Substitutions in a nanobody directed at a SnoaL-like protein

The target was a SnoaL-like domain-containing protein from Actinomycetes: MSLTYQQQYVLDGLAGRAAILNLDARHNRLYSDGDLVGWITTFRHSGATYVRSGESFNDLRTAFDGGGGLRLVTVDHEIVVDGVDATQKCVALLLRDNQLQASGTFTDRLVYERGGWYFTSRALEWDHATRESALSV

The starting nanobody, numbered sequentially along the chain: QVQLVESGGGLVQAGGSLRLSCAASGSDISNDIVGWYRQAPGKQRELVAAILPGDGTNYADSVKGRFTISRDNAKNTVYLQMNSLKPGDTAVYYCNLLDFESDIYDLYWGQGTQVTVSS

This is the structural model for those sequences.
């Protein structure tokens, strides 16, 4: 019994969605753990970009601001898989000591390469920054 | 191809010091990210310290001020100087190397060296 083209396309999309959700979980854990080396491996090794609140980083090594008691959580993942490419939009929550520090949105592009999914672009826009960055003086 | 050999582990009293070495072959560490991780039995492996090209450093909060990561490019070796050791620092210590200059992510791990801190 063979699957139709439409059935196979749906199954490939579901598998991609599941793998991308695992990538998100791994990214967020590595960020929260302060694991710069691991965090970099969630991005494509070349050509990946990171933007945070309008500031562009073309060197991921300088973009990392994780650890230090911060916990990154993402929710409401809207993922569209099209072959070896994908886009994602999700809500980002940043906590410290179980207190919300910021909330915002990731807008992402991803690629399937070498047996895995990788971010090629992450753009983080904080909608509500906490008073902590203003009050931590 | 790329090989990492850790050395310098051992048994030491609390308050003592050890210097771990991670000797690399098959890659020029001056352009790589090298991390030191540790794993105690039943625990997850955690990053302890990392050194970047241009000598930027990153430390876990639990070791900041006590451990120092450094690099000797001529010897192709990364060091972890561990001072004021505590029993909670007991673990197998691993180095890894992320080859950032290649067209692929090549993350290489050493075999590990045991550090045991007695009270």
């Amino acid at each position: 019994m063979s699957l139709t083209y439409q059935q196979q396309y749906v199954l490939d999309g579901l598998a991609g969605r599941a793998a991308i959700l695992n990538l998100d979980a791994r990214h967020n854990r590595l960020y929260s753990d302060g694991d710069l080396v691991g965090w970099i491996t969630t991005f494509r090794h070349s050509g990946a970009t990171y933007v945070r609140s309008g500031e562009s980083f073309n060197d991921l090594r300088t973009a990392f601001d994780g650890g230090g008691g911060l916990r990154l959580v993402t929710v409401d993942h809207e993922i569209v898989v099209d072959g070896v490419d994908a886009t994602q939009k999700c809500v980002a929550l940043l906590l410290r000591d179980n207190q919300l520090q910021a909330s915002g949105t990731f807008t992402d592009r991803l690629v399937y390469e070498r047996g895995g999914w990788y971010f090629t672009s992450r753009a983080l826009e904080w909608d509500h920054a906490t008073r902590e960055s203003a009050l931590s003086v | 191809q790329v090989q990492l050999v850790e050395s310098g582990g051992g048994l030491v009293q609390a308050g003592g010091s050890l210097r771990l070495s991670c000797a690399a072959s098959g890659s020029d560490i001056s352009n790589d990210i090298v991390g030191w991780y540790r794993q105690a039995p039943g625990k997850q492996r955690e990053l302890v310290a990392a050194i970047l090209p241009g000598d930027g450093t990153n430390y876990a909060d639990s070791v900041k001020g006590r451990f120092t990561i450094s690099r000797d490019n001529a010897k192709n070796t990364v060091y972890l100087q561990m001072n004021s050791l505590k029993p909670g620092d007991t673990a197998v210590y691993y180095c890894n190397l992320l080859d950032f200059e290649s067209d692929i992510y090549d993350l290489y791990w050493g075999q590990g060296t045991q550090v045991t801190v007695s009270s």

All structures here were modeled, so every effect on binding is a prediction rather than a measurement.

The first mutant evaluated was I33M+Y105W, and it was predicted to bind more tightly than the starting design. In CDR1, I33 had packed only against target R61, whereas M33 also reached target L36 and V37. In CDR3, W105 kept the tyrosine's packing against target I40, T41, R44 and H45 and its hydrogen bond to the F43 backbone, but not the bond to the I40 backbone. Broader nonpolar coverage may have outweighed this and other lost contacts, though neither substitution was tested alone. This mutant became the template, the design on which further substitutions were made.

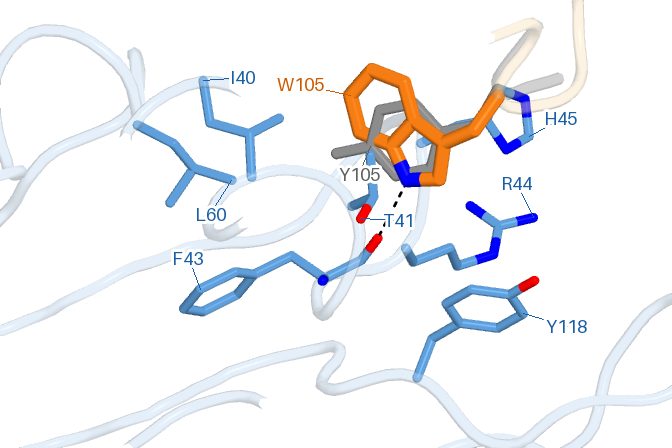
Y105W beside target I40, T41, F43, R44 and H45, with the old side chain gray, the new one orange and target residues blue. In every panel, a dashed line is a polar contact in that particular model; the text follows the consensus of the predictions, so the two can differ.

G35F+L52Y was a large predicted loss for binding. Binder G35 had only grazed target V37, and L52 in CDR2 had rested against target R61. The mutant could not be placed reliably on the target, so there were no new contacts to read. A phenyl ring may simply not have fitted where glycine had been.

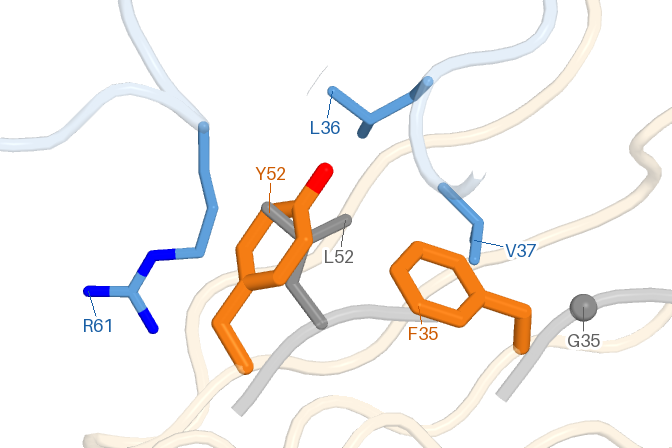
G35F+L52Y with target L36, V37 and R61.

When D103L was made, modeled recognition of the target deteriorated. D103 in CDR3 had made only glancing contact with target H45 and R114. Leucine packed against R114, while binder P53 lost its contact with target R61. These changes did not clearly explain the result.

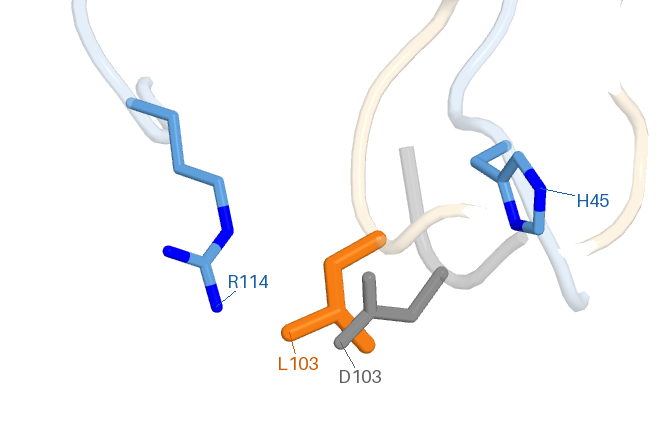
D103L near target H45 and R114.

Against the template, I104T was predicted to lose on binding. The CDR3 isoleucine had lain against target R114, and with threonine that packing gave way to a backbone hydrogen bond. Neighboring W105 lost target T41 and moved its hydrogen bond from the target's F43 backbone to that of H45. The smaller, polar side chain may have seated the loop less well.

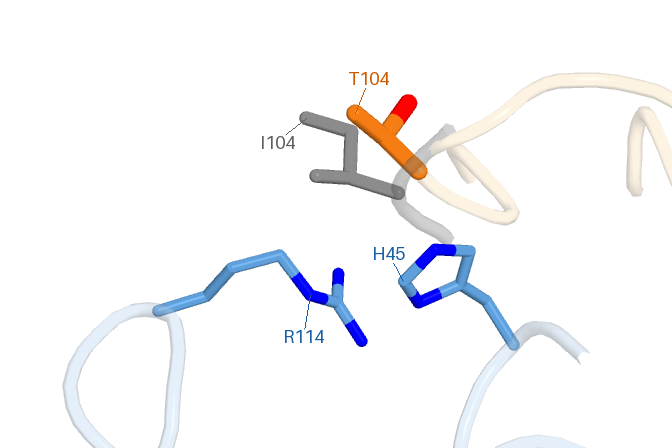
I104T beside target H45 and R114.

Next evaluated was G35I+L107F, which gave a far looser predicted binder than the template. Binder G35 and CDR3 residue L107 had both been at the edge of contact with target V37, and no trustworthy complex emerged once they were enlarged. As with G35F, crowding at position 35 was plausible, but a second substitution again obscured the cause.

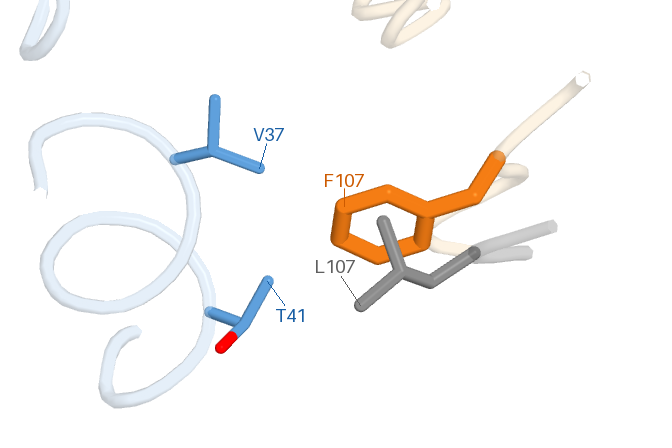
L107F with target V37 and T41.

L98M+I104M was a computed loss for binding. L98 in CDR3 had packed against both V37 and T41 on a target helix, while M98 retained only V37. M104 met target R114 as isoleucine had, and binder M33 lost target L36. Branched leucine perhaps fitted the helix better than flexible methionine, although either substitution could have been responsible.

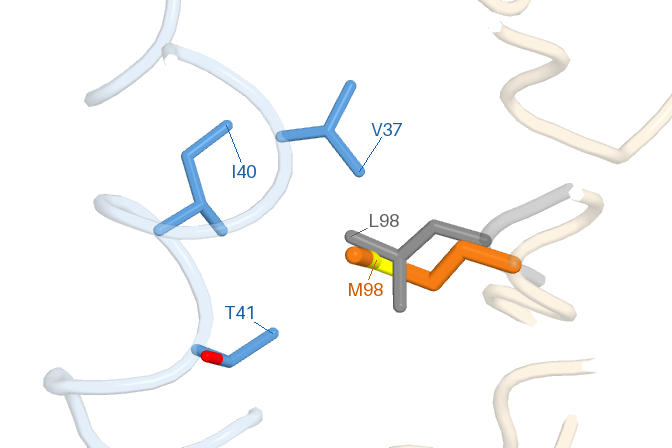
L98M facing target V37, I40 and T41.

With P53D+L98S, predicted recognition deteriorated sharply. Serine hardly reached target V37 and T41, which leucine had covered. In CDR2, D53 replaced proline's packing against target R61 with a backbone hydrogen bond. Binder M33 also lost target L36 and R61, and W105 lost target R44. The pair appeared to remove more packing than a new polar contact could repay.

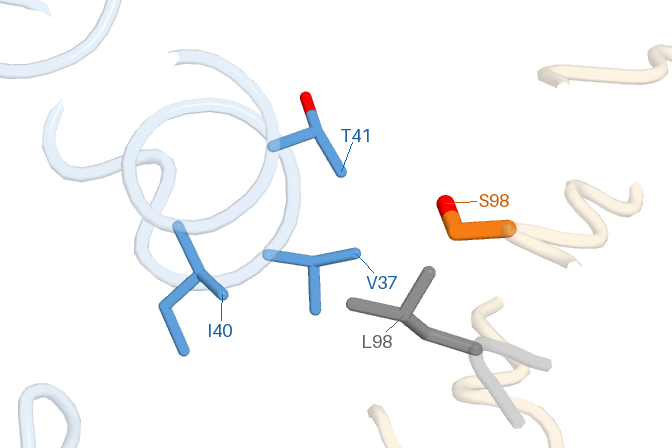
L98S facing target V37, I40 and T41.

Against the template, N96F+W105H lost heavily on predicted binding. In CDR3, F96 packed against target V37, which asparagine had only brushed. H105 stayed against target R44 and H45 and bonded to the H45 backbone, but lacked tryptophan's contacts with I40, T41 and F43. Binder L98 also came away from target V37 and T41. The smaller ring at 105, displacement of L98 by F96, or both may have been the cause.

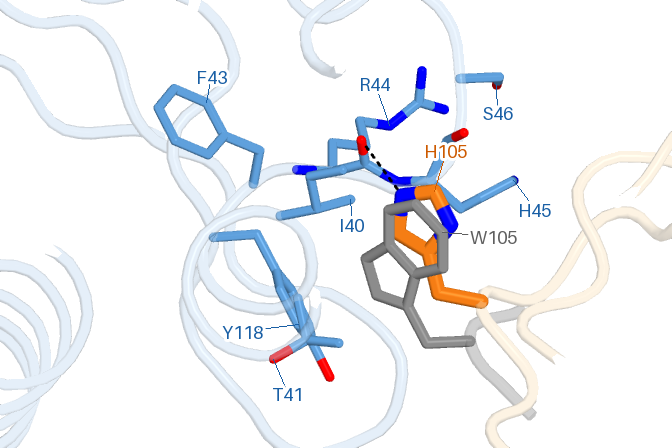
W105H among target I40, T41, F43, R44 and H45.

P53G+N58F was evaluated next, and the resulting nanobody was predicted to bind more tightly than the template. In CDR2, N58 had touched target L36, and F58 extended that packing to target F64, a nonpolar pair well suited to an aromatic ring. G53 largely gave up proline's contact with target R61, but neighboring L52 gained packing against target L36 and a backbone hydrogen bond to R61. Glycine's flexibility may have allowed this adjustment. Their separate contributions were unknown, and both substitutions entered the template.

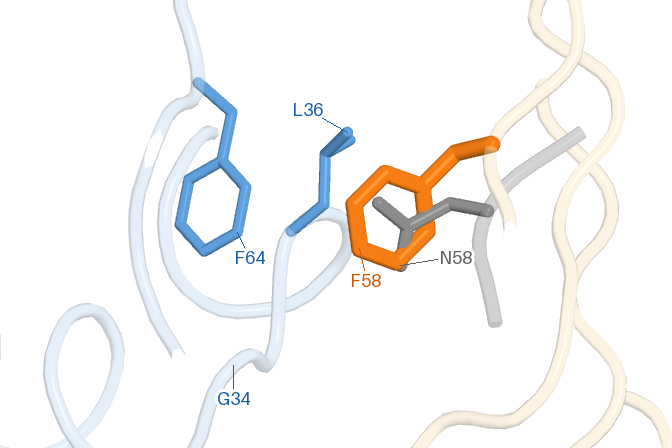
N58F with target G34, L36 and F64.

L52F was a predicted gain for binding. Phenylalanine kept the packing against target R61, but leucine's contact with target L36 and the backbone hydrogen bond were absent from this model, so the contacts alone did not explain the gain. A flat aromatic face can interact favorably with arginine, which may have contributed. F52 was carried forward.

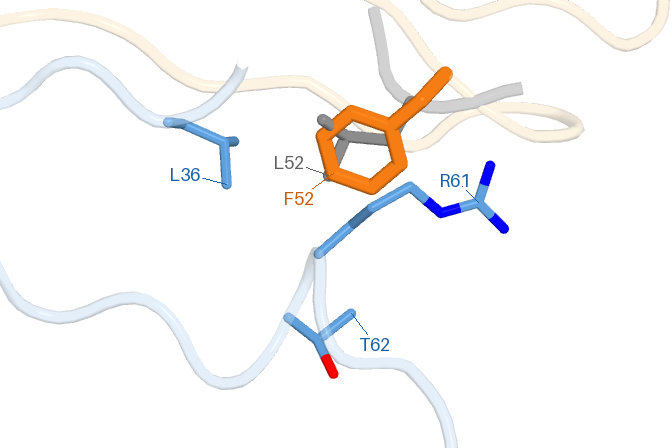
L52F beside target L36, R61 and T62.

Once L98P was introduced, computed recognition deteriorated greatly. Proline still touched target V37 and T41 but lost I40, and the nanobody shifted on the target. Binder M33 traded target L36 and R61 for I40, and F58 left target F64. Proline restricts the backbone and lacks an amide hydrogen, so it may have distorted the base of CDR3, with effects across the interface.

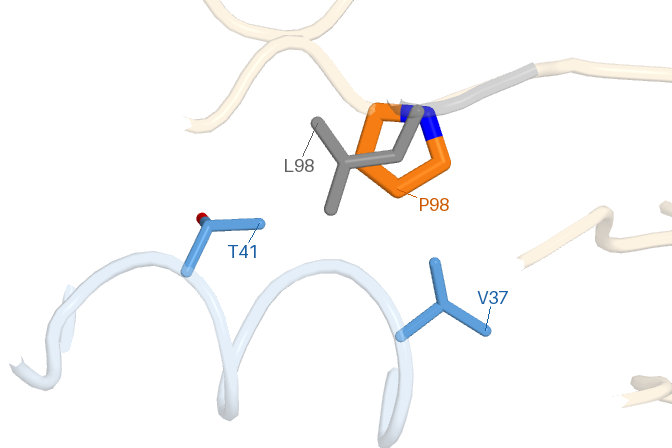
L98P with target V37 and T41, the old binder superimposed on the new pose.

Compared with the template, N96Y+W105E was expected to lose on binding by a wide margin. Y96 turned a marginal contact with target V37 into packing. E105 touched target H45 and hydrogen-bonded to Y118, but gave up tryptophan's packing against I40, T41 and R44 and its bond to the F43 backbone. A carboxylate is costly to bury and was probably a poor replacement for the indole, though bulk at 96 may also have hurt.

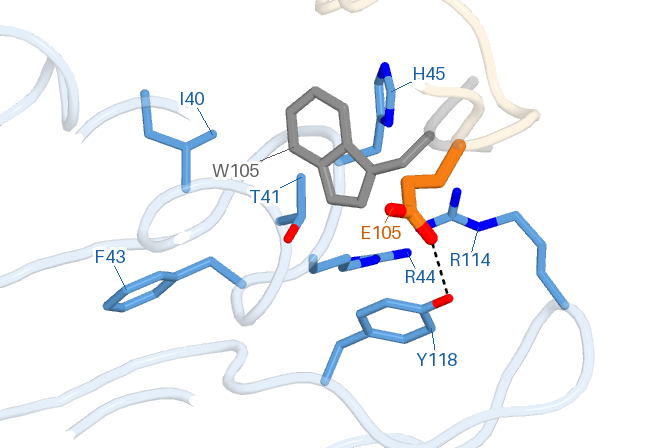
W105E among target I40, T41, F43, R44, H45 and Y118.

Evaluation of I104V+W105Y gave a looser predicted binder than the template. The shorter valine scarcely reached target R114, against which isoleucine had packed. Y105 covered much the same surface as tryptophan and added hydrogen bonds to the target's R44 and H45 backbone, but lost target Y118. The extra bonds apparently did not make up for reduced packing at one or both positions.

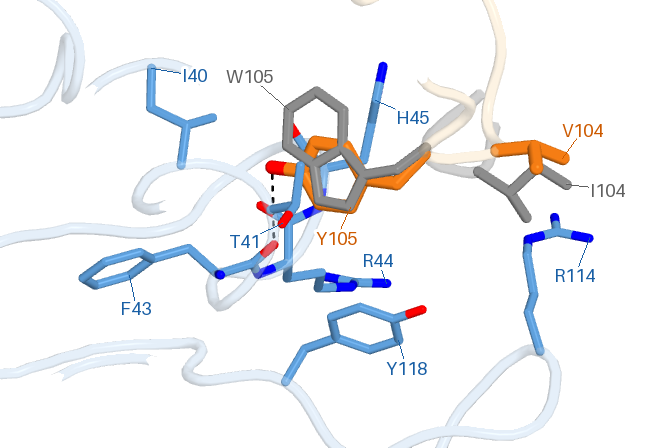
I104V+W105Y with target I40, F43, R44, H45, R114 and Y118.

F100N was a modeled gain for binding. The CDR3 phenylalanine had only skimmed target I40 and R61, whereas asparagine hydrogen-bonded to the backbone of target H45. Binder D103 gained packing against H45 too, although L98 lost target I40. Exchanging an underused nonpolar ring for an amide with a bonding partner probably accounted for the benefit. N100 joined the template.

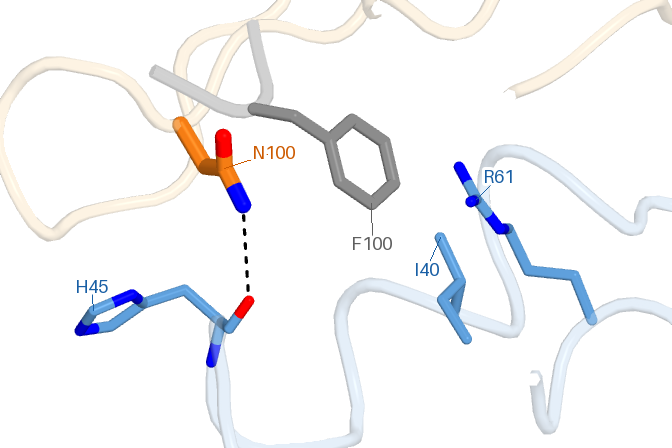
F100N near target I40, H45 and R61.

When D103L+W105R was made, predicted recognition deteriorated severely. L103 packed against target H45 and R114 but lacked the backbone hydrogen bond that D103 had made to H45. R105 bonded to the target backbone at I40 and F43, yet lost tryptophan's packing against I40 and R44. The bond from binder N100 to target H45 also disappeared. D103L had been unfavorable alone in an earlier template, so both substitutions may have contributed.

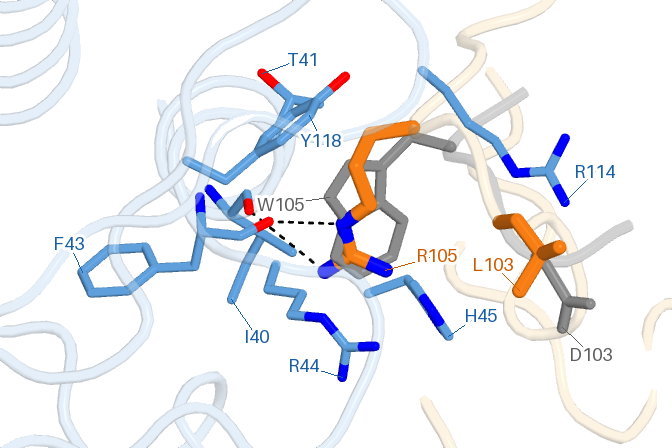
D103L+W105R with target I40, T41, F43, R44, H45 and R114.

The best design overall carried I33M+L52F+P53G+N58F+F100N+Y105W. It was predicted to bind far better than the starting nanobody, and its interface was modeled with confidence.

Its sequence: QVQLVESGGGLVQAGGSLRLSCAASGSDISNDMVGWYRQAPGKQRELVAAIFGGDGTFYADSVKGRFTISRDNAKNTVYLQMNSLKPGDTAVYYCNLLDNESDIWDLYWGQGTQVTVSS

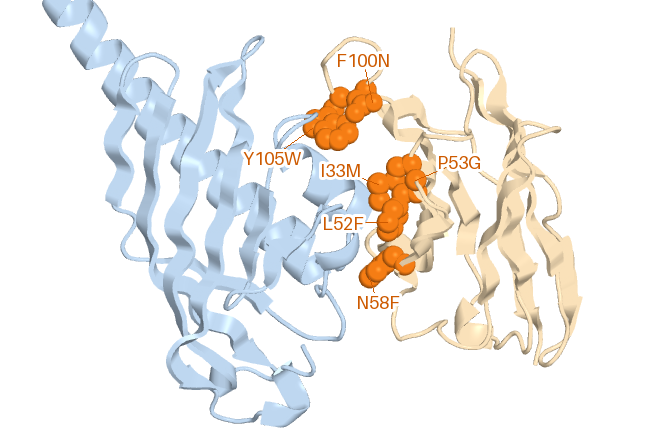
The final complex, with the target pale blue, the binder pale orange and side chains that differ from the start shown as orange spheres.

The predictions favored a binder that covered the target's helical surface with well-fitted nonpolar side chains. Binder M33 spanned target L36, V37 and R61, F52 lay against L36, R61 and T62, and F58 bridged L36 and F64. Leucine at 98 covered target V37 and T41, and every mutant that replaced it fared worse. The unchanged framework residues Y37 and L47 packed around target D35 and V37, with Y37 hydrogen-bonding to D35.

Around the target's F43–H45 loop, the predictions favored tryptophan at 105, which combined broad packing with a bond to the target backbone. They also favored small polar residues at 100 and 103, asparagine and aspartate respectively, to engage target H45, and isoleucine at 104 against target R114. Proline at 98, leucine at 103 and threonine at 104 were each disfavored alone. Bulky residues at binder positions 35, 96 and 107 and smaller or charged residues at 105 also looked best avoided, though that evidence came only from paired substitutions.